Q: A tryptophan lies among the strands that form this site on CyaY, an iron-sulfur cluster assembly protein from Pseudomonadota. What suits such a surface?

The target is: MDDSEFNALAEQALARIDAALEACDADLDFELAPGGVLEIEFADRSKIIVNRHSIAKEIWVAARAGGFHFRWDGASWRDTRDNAELMEKLSTLASQQAGEAIVLR

The starting nanobody is: ELQLVESGGGLVQAGGSLTVSCAASGRTDIFNGMGWSRQAPGKERELVAGITNDGITNYADSVKGRFTISRDNAKNTLYLQMNSLKPEDTAMYYCAAGYFDLDLPELRGHIDYWGQGTQVTVSG

Predicted starting complex, target first:
């Protein structure tokens, strides 16, 4: 995978996450900062950070629970440790920090 | 509201040791970890050590084997023990709180809060 292909896939993933955050009814704020860093802030001021690592060709997610890494497998973004799908993992992490069920599709 | 106050900086001779401390007041439980950054004159701030809430640690290559990060949860205090100090370790040292990814060889963090800093000067 070259840099151009990775950037296109990563932008699609961030756009999907952004759209899912706008569609959910949870009380949270989010902002896509310069450089393509997505910050999600919860009511208790905790955060989830979504960023890109172009050299490794990964999306990484930093949450209160820890750091997580995702690679494109040709069809989806998969956690490099447990193979969980990106949106499913984000839903789990966000639910933990919100204290309520959050589904990001 | 979180406040981070560093202390313990000073002047030390090359080869010496020093411990800096960071007292946190307010909630630290919203972050996944804490760490230390430093800024030498004319250089950008660099993250040198991190510790997660679970006690997993990592260090920048420039300080591995010489620096040890630790945390006393009962006192809400973070420490950096610095051994075998070199003149290039001269910097303002800042306590940091945020979101760390310490599972890779590369030390990474998104820092949300910084302290005022404490000066460490290594002579010789």
């Amino acid at each position: 995978m070259d840099d151009s292909e990775f950037n296109a896939l990563a932008e699609q993933a961030l756009a999907r996450i952004d759209a899912a955050l706008e569609a959910c009814d949870a009380d949270l704020d989010f902002e896509l900062a310069p450089g393509g860093v997505l910050e999600i802030e919860f009511a208790d001021r905790s955060k989830i950070i979504v960023n890109r690592h172009s050299i490794a060709k990964e999306i990484w997610v930093a949450a209160r629970a820890g750091g997580f890494h995702f690679r494109w497998d040709g069809a989806s973004w998969r956690d490099t440790r447990d193979n969980a799908e990106l949106m499913e993992k984000l839903s789990t992490l966000a639910s933990q920090q919100a204290g309520e069920a959050i589904v990001l599709r | 509201e979180l406040q981070l106050v560093e202390s313990g900086g000073g002047l030390v001779q090359a080869g010496g040791s020093l411990t800096v401390s960071c007292a946190a007041s307010g909630r630290t439980d919203i972050f996944n970890g804490m760490g230390w950054s430093r800024q030498a004159p004319g250089k950008e701030r660099e993250l040198v050590a991190g510790i997660t809430n679970d006690g997993i640690t990592n260090y920048a290559d420039s300080v591995k084997g010489r620096f040890t990060i630790s945390r006393d949860n009962a006192k809400n205090t973070l420490y950096l023990q610095m051994n075998s100090l070199k003149p290039e370790d001269t910097a303002m040292y800042y306590c940091a709180a945020g979101y760390f990814d310490l599972d890779l060889p590369e030390l990474r963090g998104h820092i949300d809060y910084w302290g005022q800093g404490t000066q460490v000067t290594v002579s010789g």

A: Mutating the nanobody offers clues. All structures and outcomes here come from computation, not experiment. Numbering runs sequentially along each chain, without an antibody scheme, and each design is compared with the baseline, the best so far.

Q: In CDR3, Asp101 touches the target's Trp60 and Gly67 and hydrogen-bonds to its His69. Tell me what Asp101Asn does to predicted affinity.

A: Raises it, making this the baseline. Asn101 keeps the His69 bond and adds one to the target's Val61 backbone, probably because an amide can donate a hydrogen bond where a carboxylate cannot.

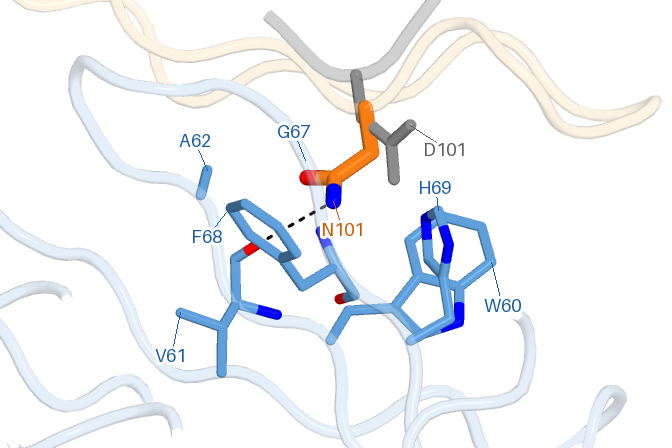
Asp101Asn, with the old side chain gray, the new one orange, and target residues including Trp60, Val61 and His69 blue. Here and below, any dashes link polar atoms that lie close in one sampled model; some don't hold up in repeat predictions, and the text doesn't count them.

Q: In CDR1, Asp29 grazes target Arg64, while Ile30 rests against target Arg45 and Ser46. Would you expect Asp29Asn/Ile30Asn to loosen the hold?

A: Yes, the predicted hold loosens greatly. Asn30 bonds to the target's Asp44 backbone but leaves Arg45. Lost nonpolar packing may be responsible, though neither mutation is isolated.

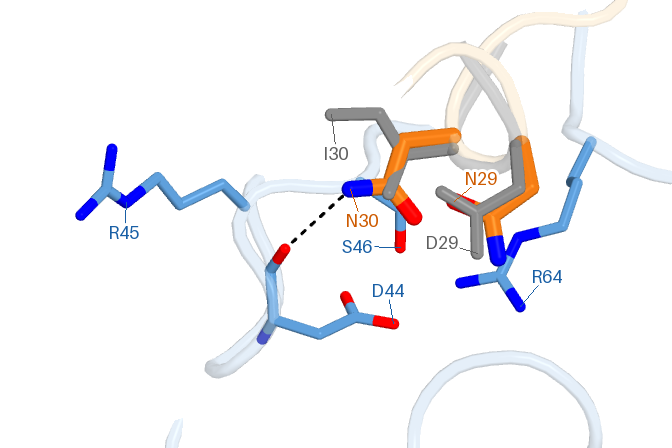
Asp29Asn/Ile30Asn beside target Asp44, Arg45, Ser46 and Arg64.

Q: Leu104 in CDR3 lies against target Trp60 and His69. Is binding better after Leu104Trp, or not?

A: Not better; about unchanged in the prediction, so leucine stays. Trp104 additionally reaches target His53 and Ala56, but binder Arg27 approaches the like-charged target Arg64, perhaps offsetting that gain.

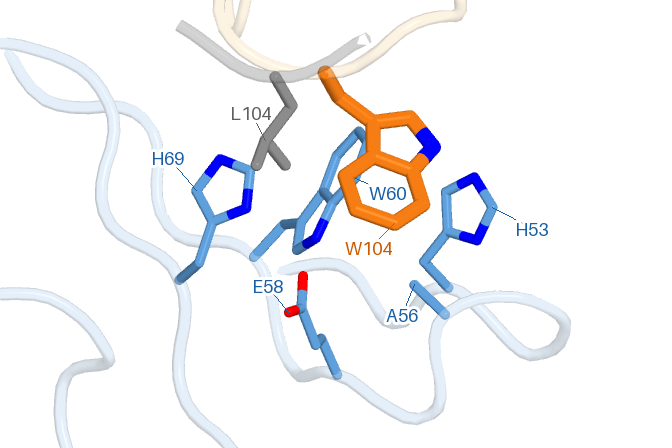
Leu104Trp among target His53, Ala56, Trp60 and His69.

Q: CDR3's Asp103 and Asp112 form salt bridges with target Arg81 and Lys47, respectively. Tell me what Asp103Glu/Asp112Glu does to affinity.

A: Leaves it about the same, as modelled, and the baseline stands. Both bridges survive, suggesting that these charge pairs tolerate a longer acid.

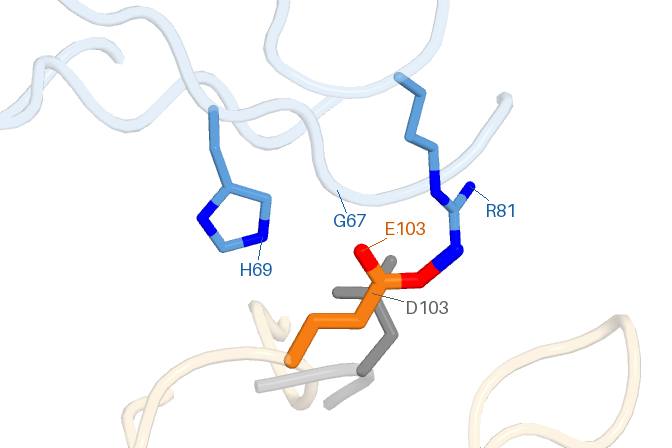
Asp103Glu near target His69 and Arg81.

Q: Asp103 pairs with target Arg81, while CDR3's Arg108 bonds to target His53 and leans on its Trp60. Would you expect Asp103Tyr/Arg108His to loosen the hold?

A: Yes, it is predicted to loosen. Tyr103 still touches Arg81, and His108 touches Trp60, but the salt bridge and hydrogen bond disappear. Packing alone seems a poor substitute.

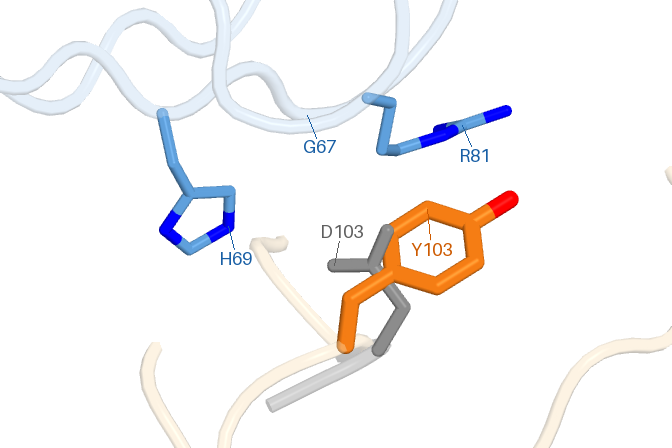
Asp103Tyr near target His69 and Arg81.

Q: Asn101 bonds to target Val61 and His69, and Arg108 to target His53. Is binding better after Asn101Asp/Arg108Ser, or not?

A: Not. It's predicted to be worse. The Val61 and His53 bonds go, although Ser108 still meets target Trp60. Undoing the earlier gain at 101 plausibly explains at least part of this.

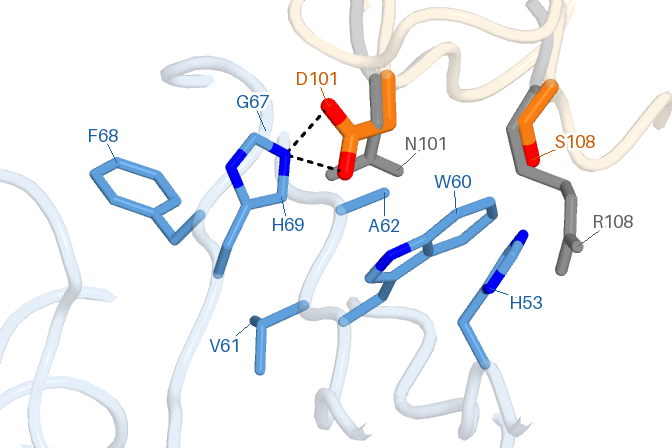
Asn101Asp/Arg108Ser with target His53, Trp60, Val61 and His69.

Q: Asp112 sits against target Lys47 in a salt bridge. Tell me what Asp112Arg does to affinity.

A: Lowers it sharply, in the prediction. Arg112 pairs with target Glu39 but puts positive charge beside Lys47. Binder His110 loses its bond to Glu39, and Asn101 its bond to target Val61, so the charge reversal appears to disturb the wider loop.

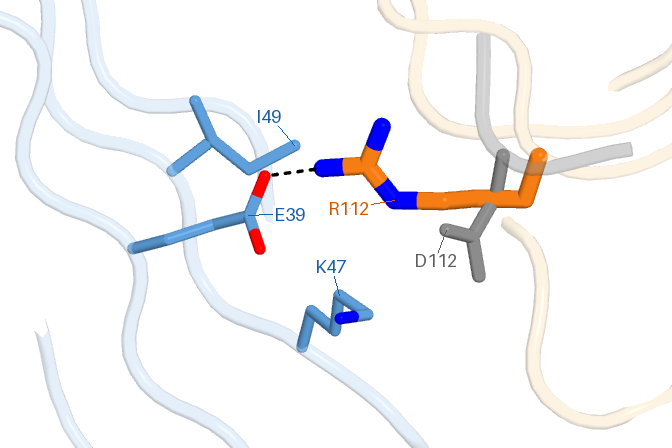
Asp112Arg beside target Glu39, Lys47 and Ile49.

Q: Thr52 in CDR2 has no lasting target contact, and Asp103 pairs with target Arg81. Would you expect Thr52Ser/Asp103Glu to loosen the hold?

A: No, the modelled hold tightens, and both mutations enter the baseline. Ser52 still lacks steady contact, Glu103 keeps the bridge, and binder Tyr99 now touches target Ser46. These contacts don't clearly explain the gain or say which mutation supplies it.

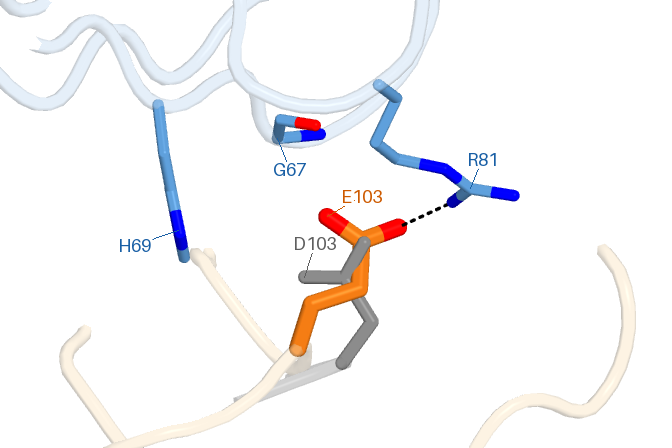
Asp103Glu with target Gly67, His69 and Arg81.

Q: Ile30 rests on target Arg45 and Ser46, while Arg108 now bonds to the target's Arg52 backbone and lies against its Trp60. Is binding better after Ile30Asn/Arg108Ser, or not?

A: Not. Predicted binding is far worse. Asn30 keeps only Ser46, and Ser108 only Trp60, while Asn101's backbone partner shifts from target Val61 to Phe68. Two separate anchors probably weaken together.

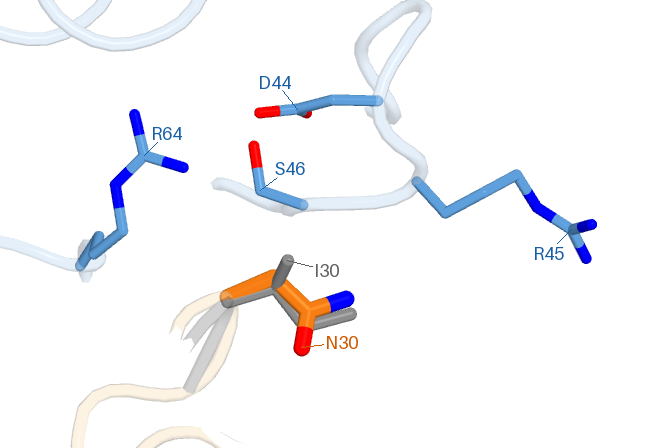
Ile30Asn beside target Asp44, Arg45 and Ser46.

Q: CDR3's Phe100 skims target Ala62, Gly66 and Gly67, and Arg108 engages target Arg52 and Trp60. Tell me what Phe100Trp/Arg108Gln does to affinity.

A: Lowers computed affinity greatly. Trp100 gains no real contact, and Gln108 merely brushes target His53 and Trp60. Bonds from binder Asn101 to target Val61 and binder Glu106 to His53 also vanish. Losing arginine's reach may matter, as may tryptophan's bulk.

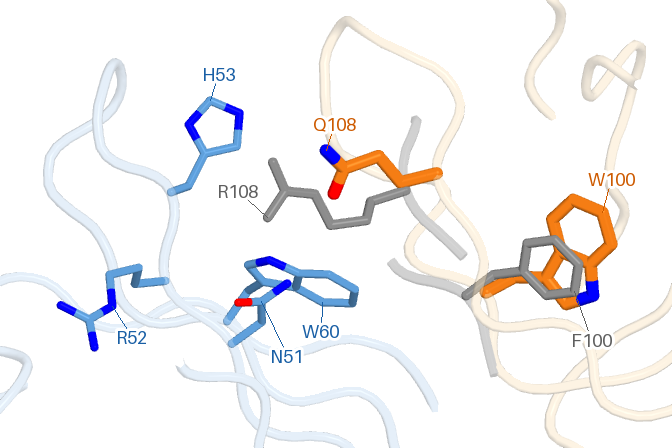
Phe100Trp/Arg108Gln with target Arg52, His53 and Trp60.

Q: Asn32 in CDR1 bonds to the target's Ala63 backbone and nestles against its Ala63 and Arg64. Would you expect Asn32Gln to loosen the hold?

A: Yes, it is expected to loosen greatly. No reliable bound arrangement emerges, so the new contacts are unknown. One extra methylene may misplace the amide.

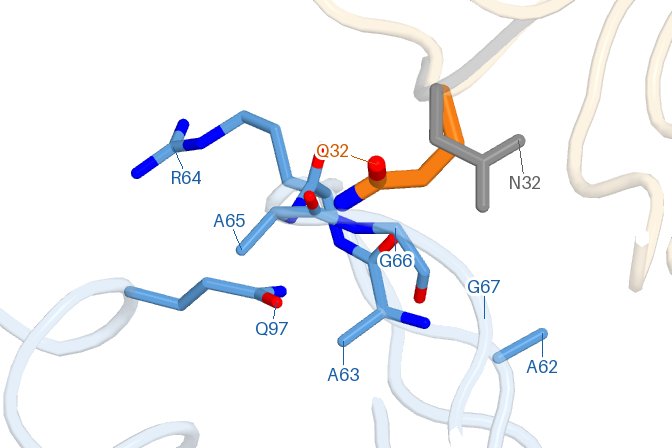
Asn32Gln overlaid on the baseline's pose, near target Ala63, Arg64 and Gly66.

Q: Asn101 bonds to target Val61 and CDR3's Glu106 to target His53, and both touch its Trp60. Is binding better after Asn101Ser/Glu106Pro, or not?

A: Not. It's modelled as worse. Ser101 bonds to target Trp60 and His69 but loses Val61, perhaps being too short. Pro106 touches His53 without bonding. Either loss could contribute.

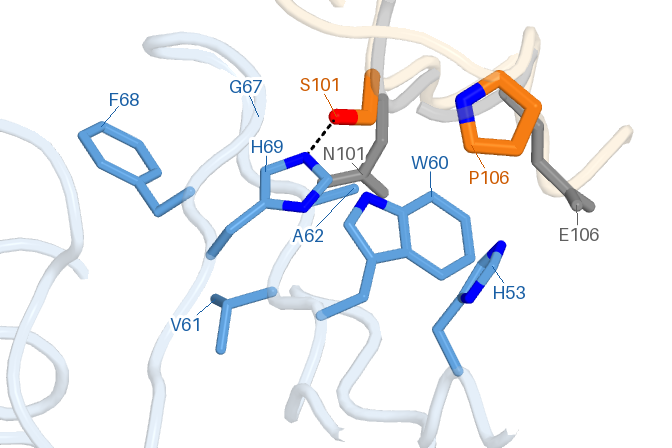
Asn101Ser/Glu106Pro among target His53, Trp60, Val61 and His69.

Q: Asn32 bonds to target Ala63, and Glu106 to target His53. Tell me what Asn32Trp/Glu106Leu does to affinity.

A: Lowers it steeply, by prediction, and the binder's placement is too uncertain to read contacts. An indole may not fit where asparagine did, though leucine's share is unknown.

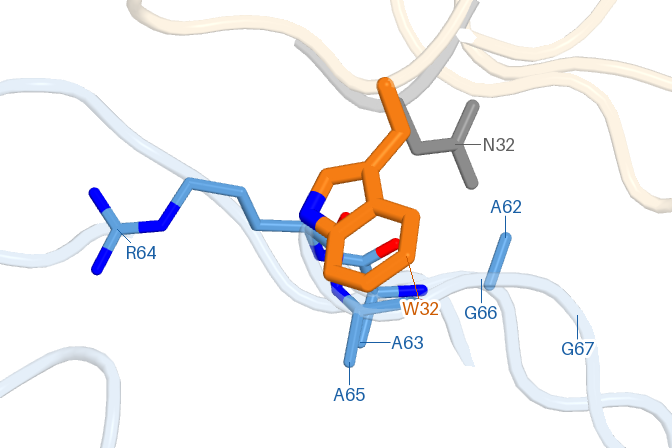
Asn32Trp overlaid on the baseline's pose, near target Ala63, Arg64 and Gly66.

Q: Glu106 lies against target His53 and Trp60. Would you expect Glu106Gly to loosen the hold?

A: Yes, the computed hold loosens. Gly106 loses the His53 bond and scarcely reaches Trp60, and binder His110 loses its bond to target Glu39. Apparently nothing here makes up for the missing side chain.

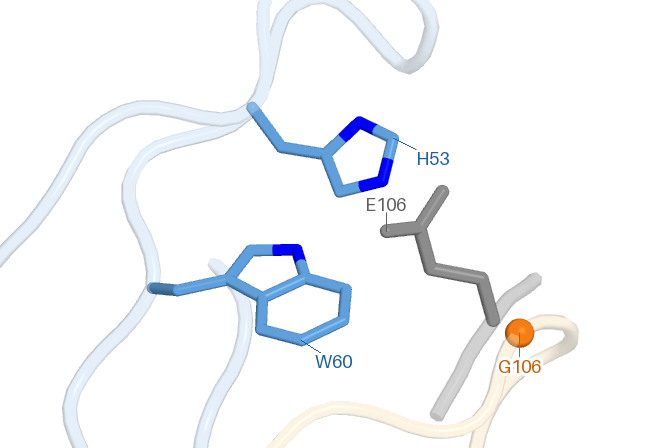
Glu106Gly beside target His53 and Trp60.

Q: Asn32 fits against target Ala63 and Arg64. Is binding better after Asn32His, or not?

A: Not. The prediction is much worse. His32 meets target Gly66 and gives up the Ala63 bond, while CDR3 loses contacts with target Ser46, Val61 and His53. Asparagine's small amide may help seat the whole binder.

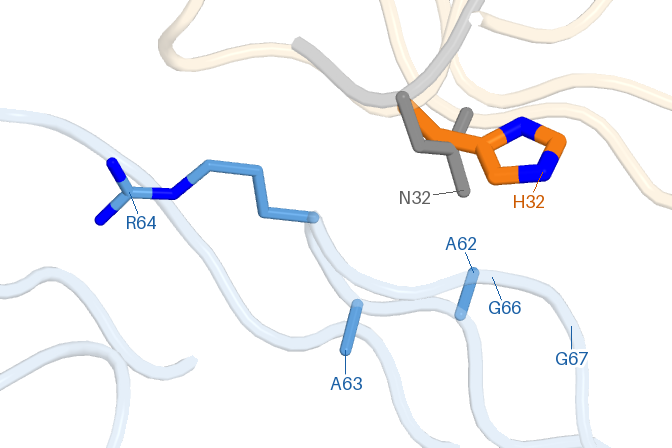
Asn32His near target Ala63, Arg64 and Gly66.

Q: Leu104 now only grazes target His69, while Glu106 engages target His53 and Trp60. Tell me what Leu104Pro/Glu106Gly does to affinity.

A: Raises predicted affinity, and both mutations are kept. Pro104 hardly reaches His69, and Gly106 hardly reaches Trp60, so their contacts don't explain it. Since Glu106Gly alone fares worse, proline makes the difference in this pairing, perhaps by favoring a turn that glycine accommodates.

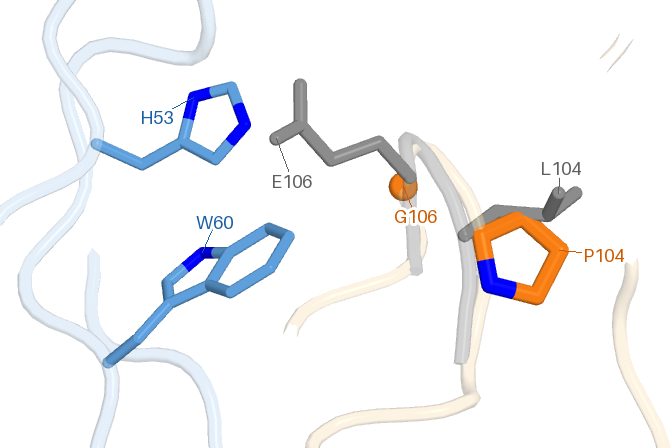
Leu104Pro/Glu106Gly beside target His53 and Trp60.

Q: Which design comes out best overall?

A: That one, carrying Thr52Ser/Asn at 101/Asp103Glu/Leu104Pro/Glu106Gly. It is predicted to bind far better than the start, with a confidently modelled interface.

Its sequence is: ELQLVESGGGLVQAGGSLTVSCAASGRTDIFNGMGWSRQAPGKERELVAGISNDGITNYADSVKGRFTISRDNAKNTLYLQMNSLKPEDTAMYYCAAGYFNLEPPGLRGHIDYWGQGTQVTVSG

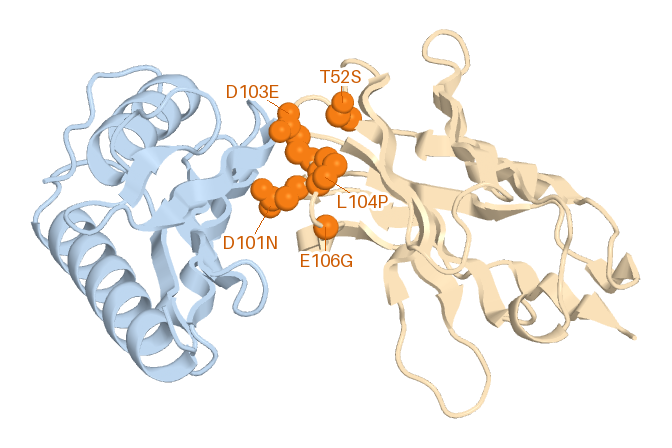
The final complex, with the target pale blue, the binder pale orange and the side chains that differ from the start as orange spheres.

Q: What does this target want from a binder?

A: The predictions favor hydrogen bonds to its backbone: binder Asn32 to target Ala63, Tyr99 to Lys47, Asn101 to Val61, and Arg108 to Arg52. They also favor acids at binder positions 103 and 112, facing target Arg81 and Lys47.

For packing, binder Ile30 covers target Arg45 and Ser46, while binder Pro105 and Arg108 meet target Trp60, from a loop that does best with Pro104 and Gly106 together. Binder Tyr99 and His110 rest on target Ile49, though neither is tested by mutation.

The predictions argue against larger residues at binder position 32, positive charge at 112, and Gly106 without Pro104. Every design replacing Ile30 or Arg108 also fares worse, although each carries a second mutation that may share the blame.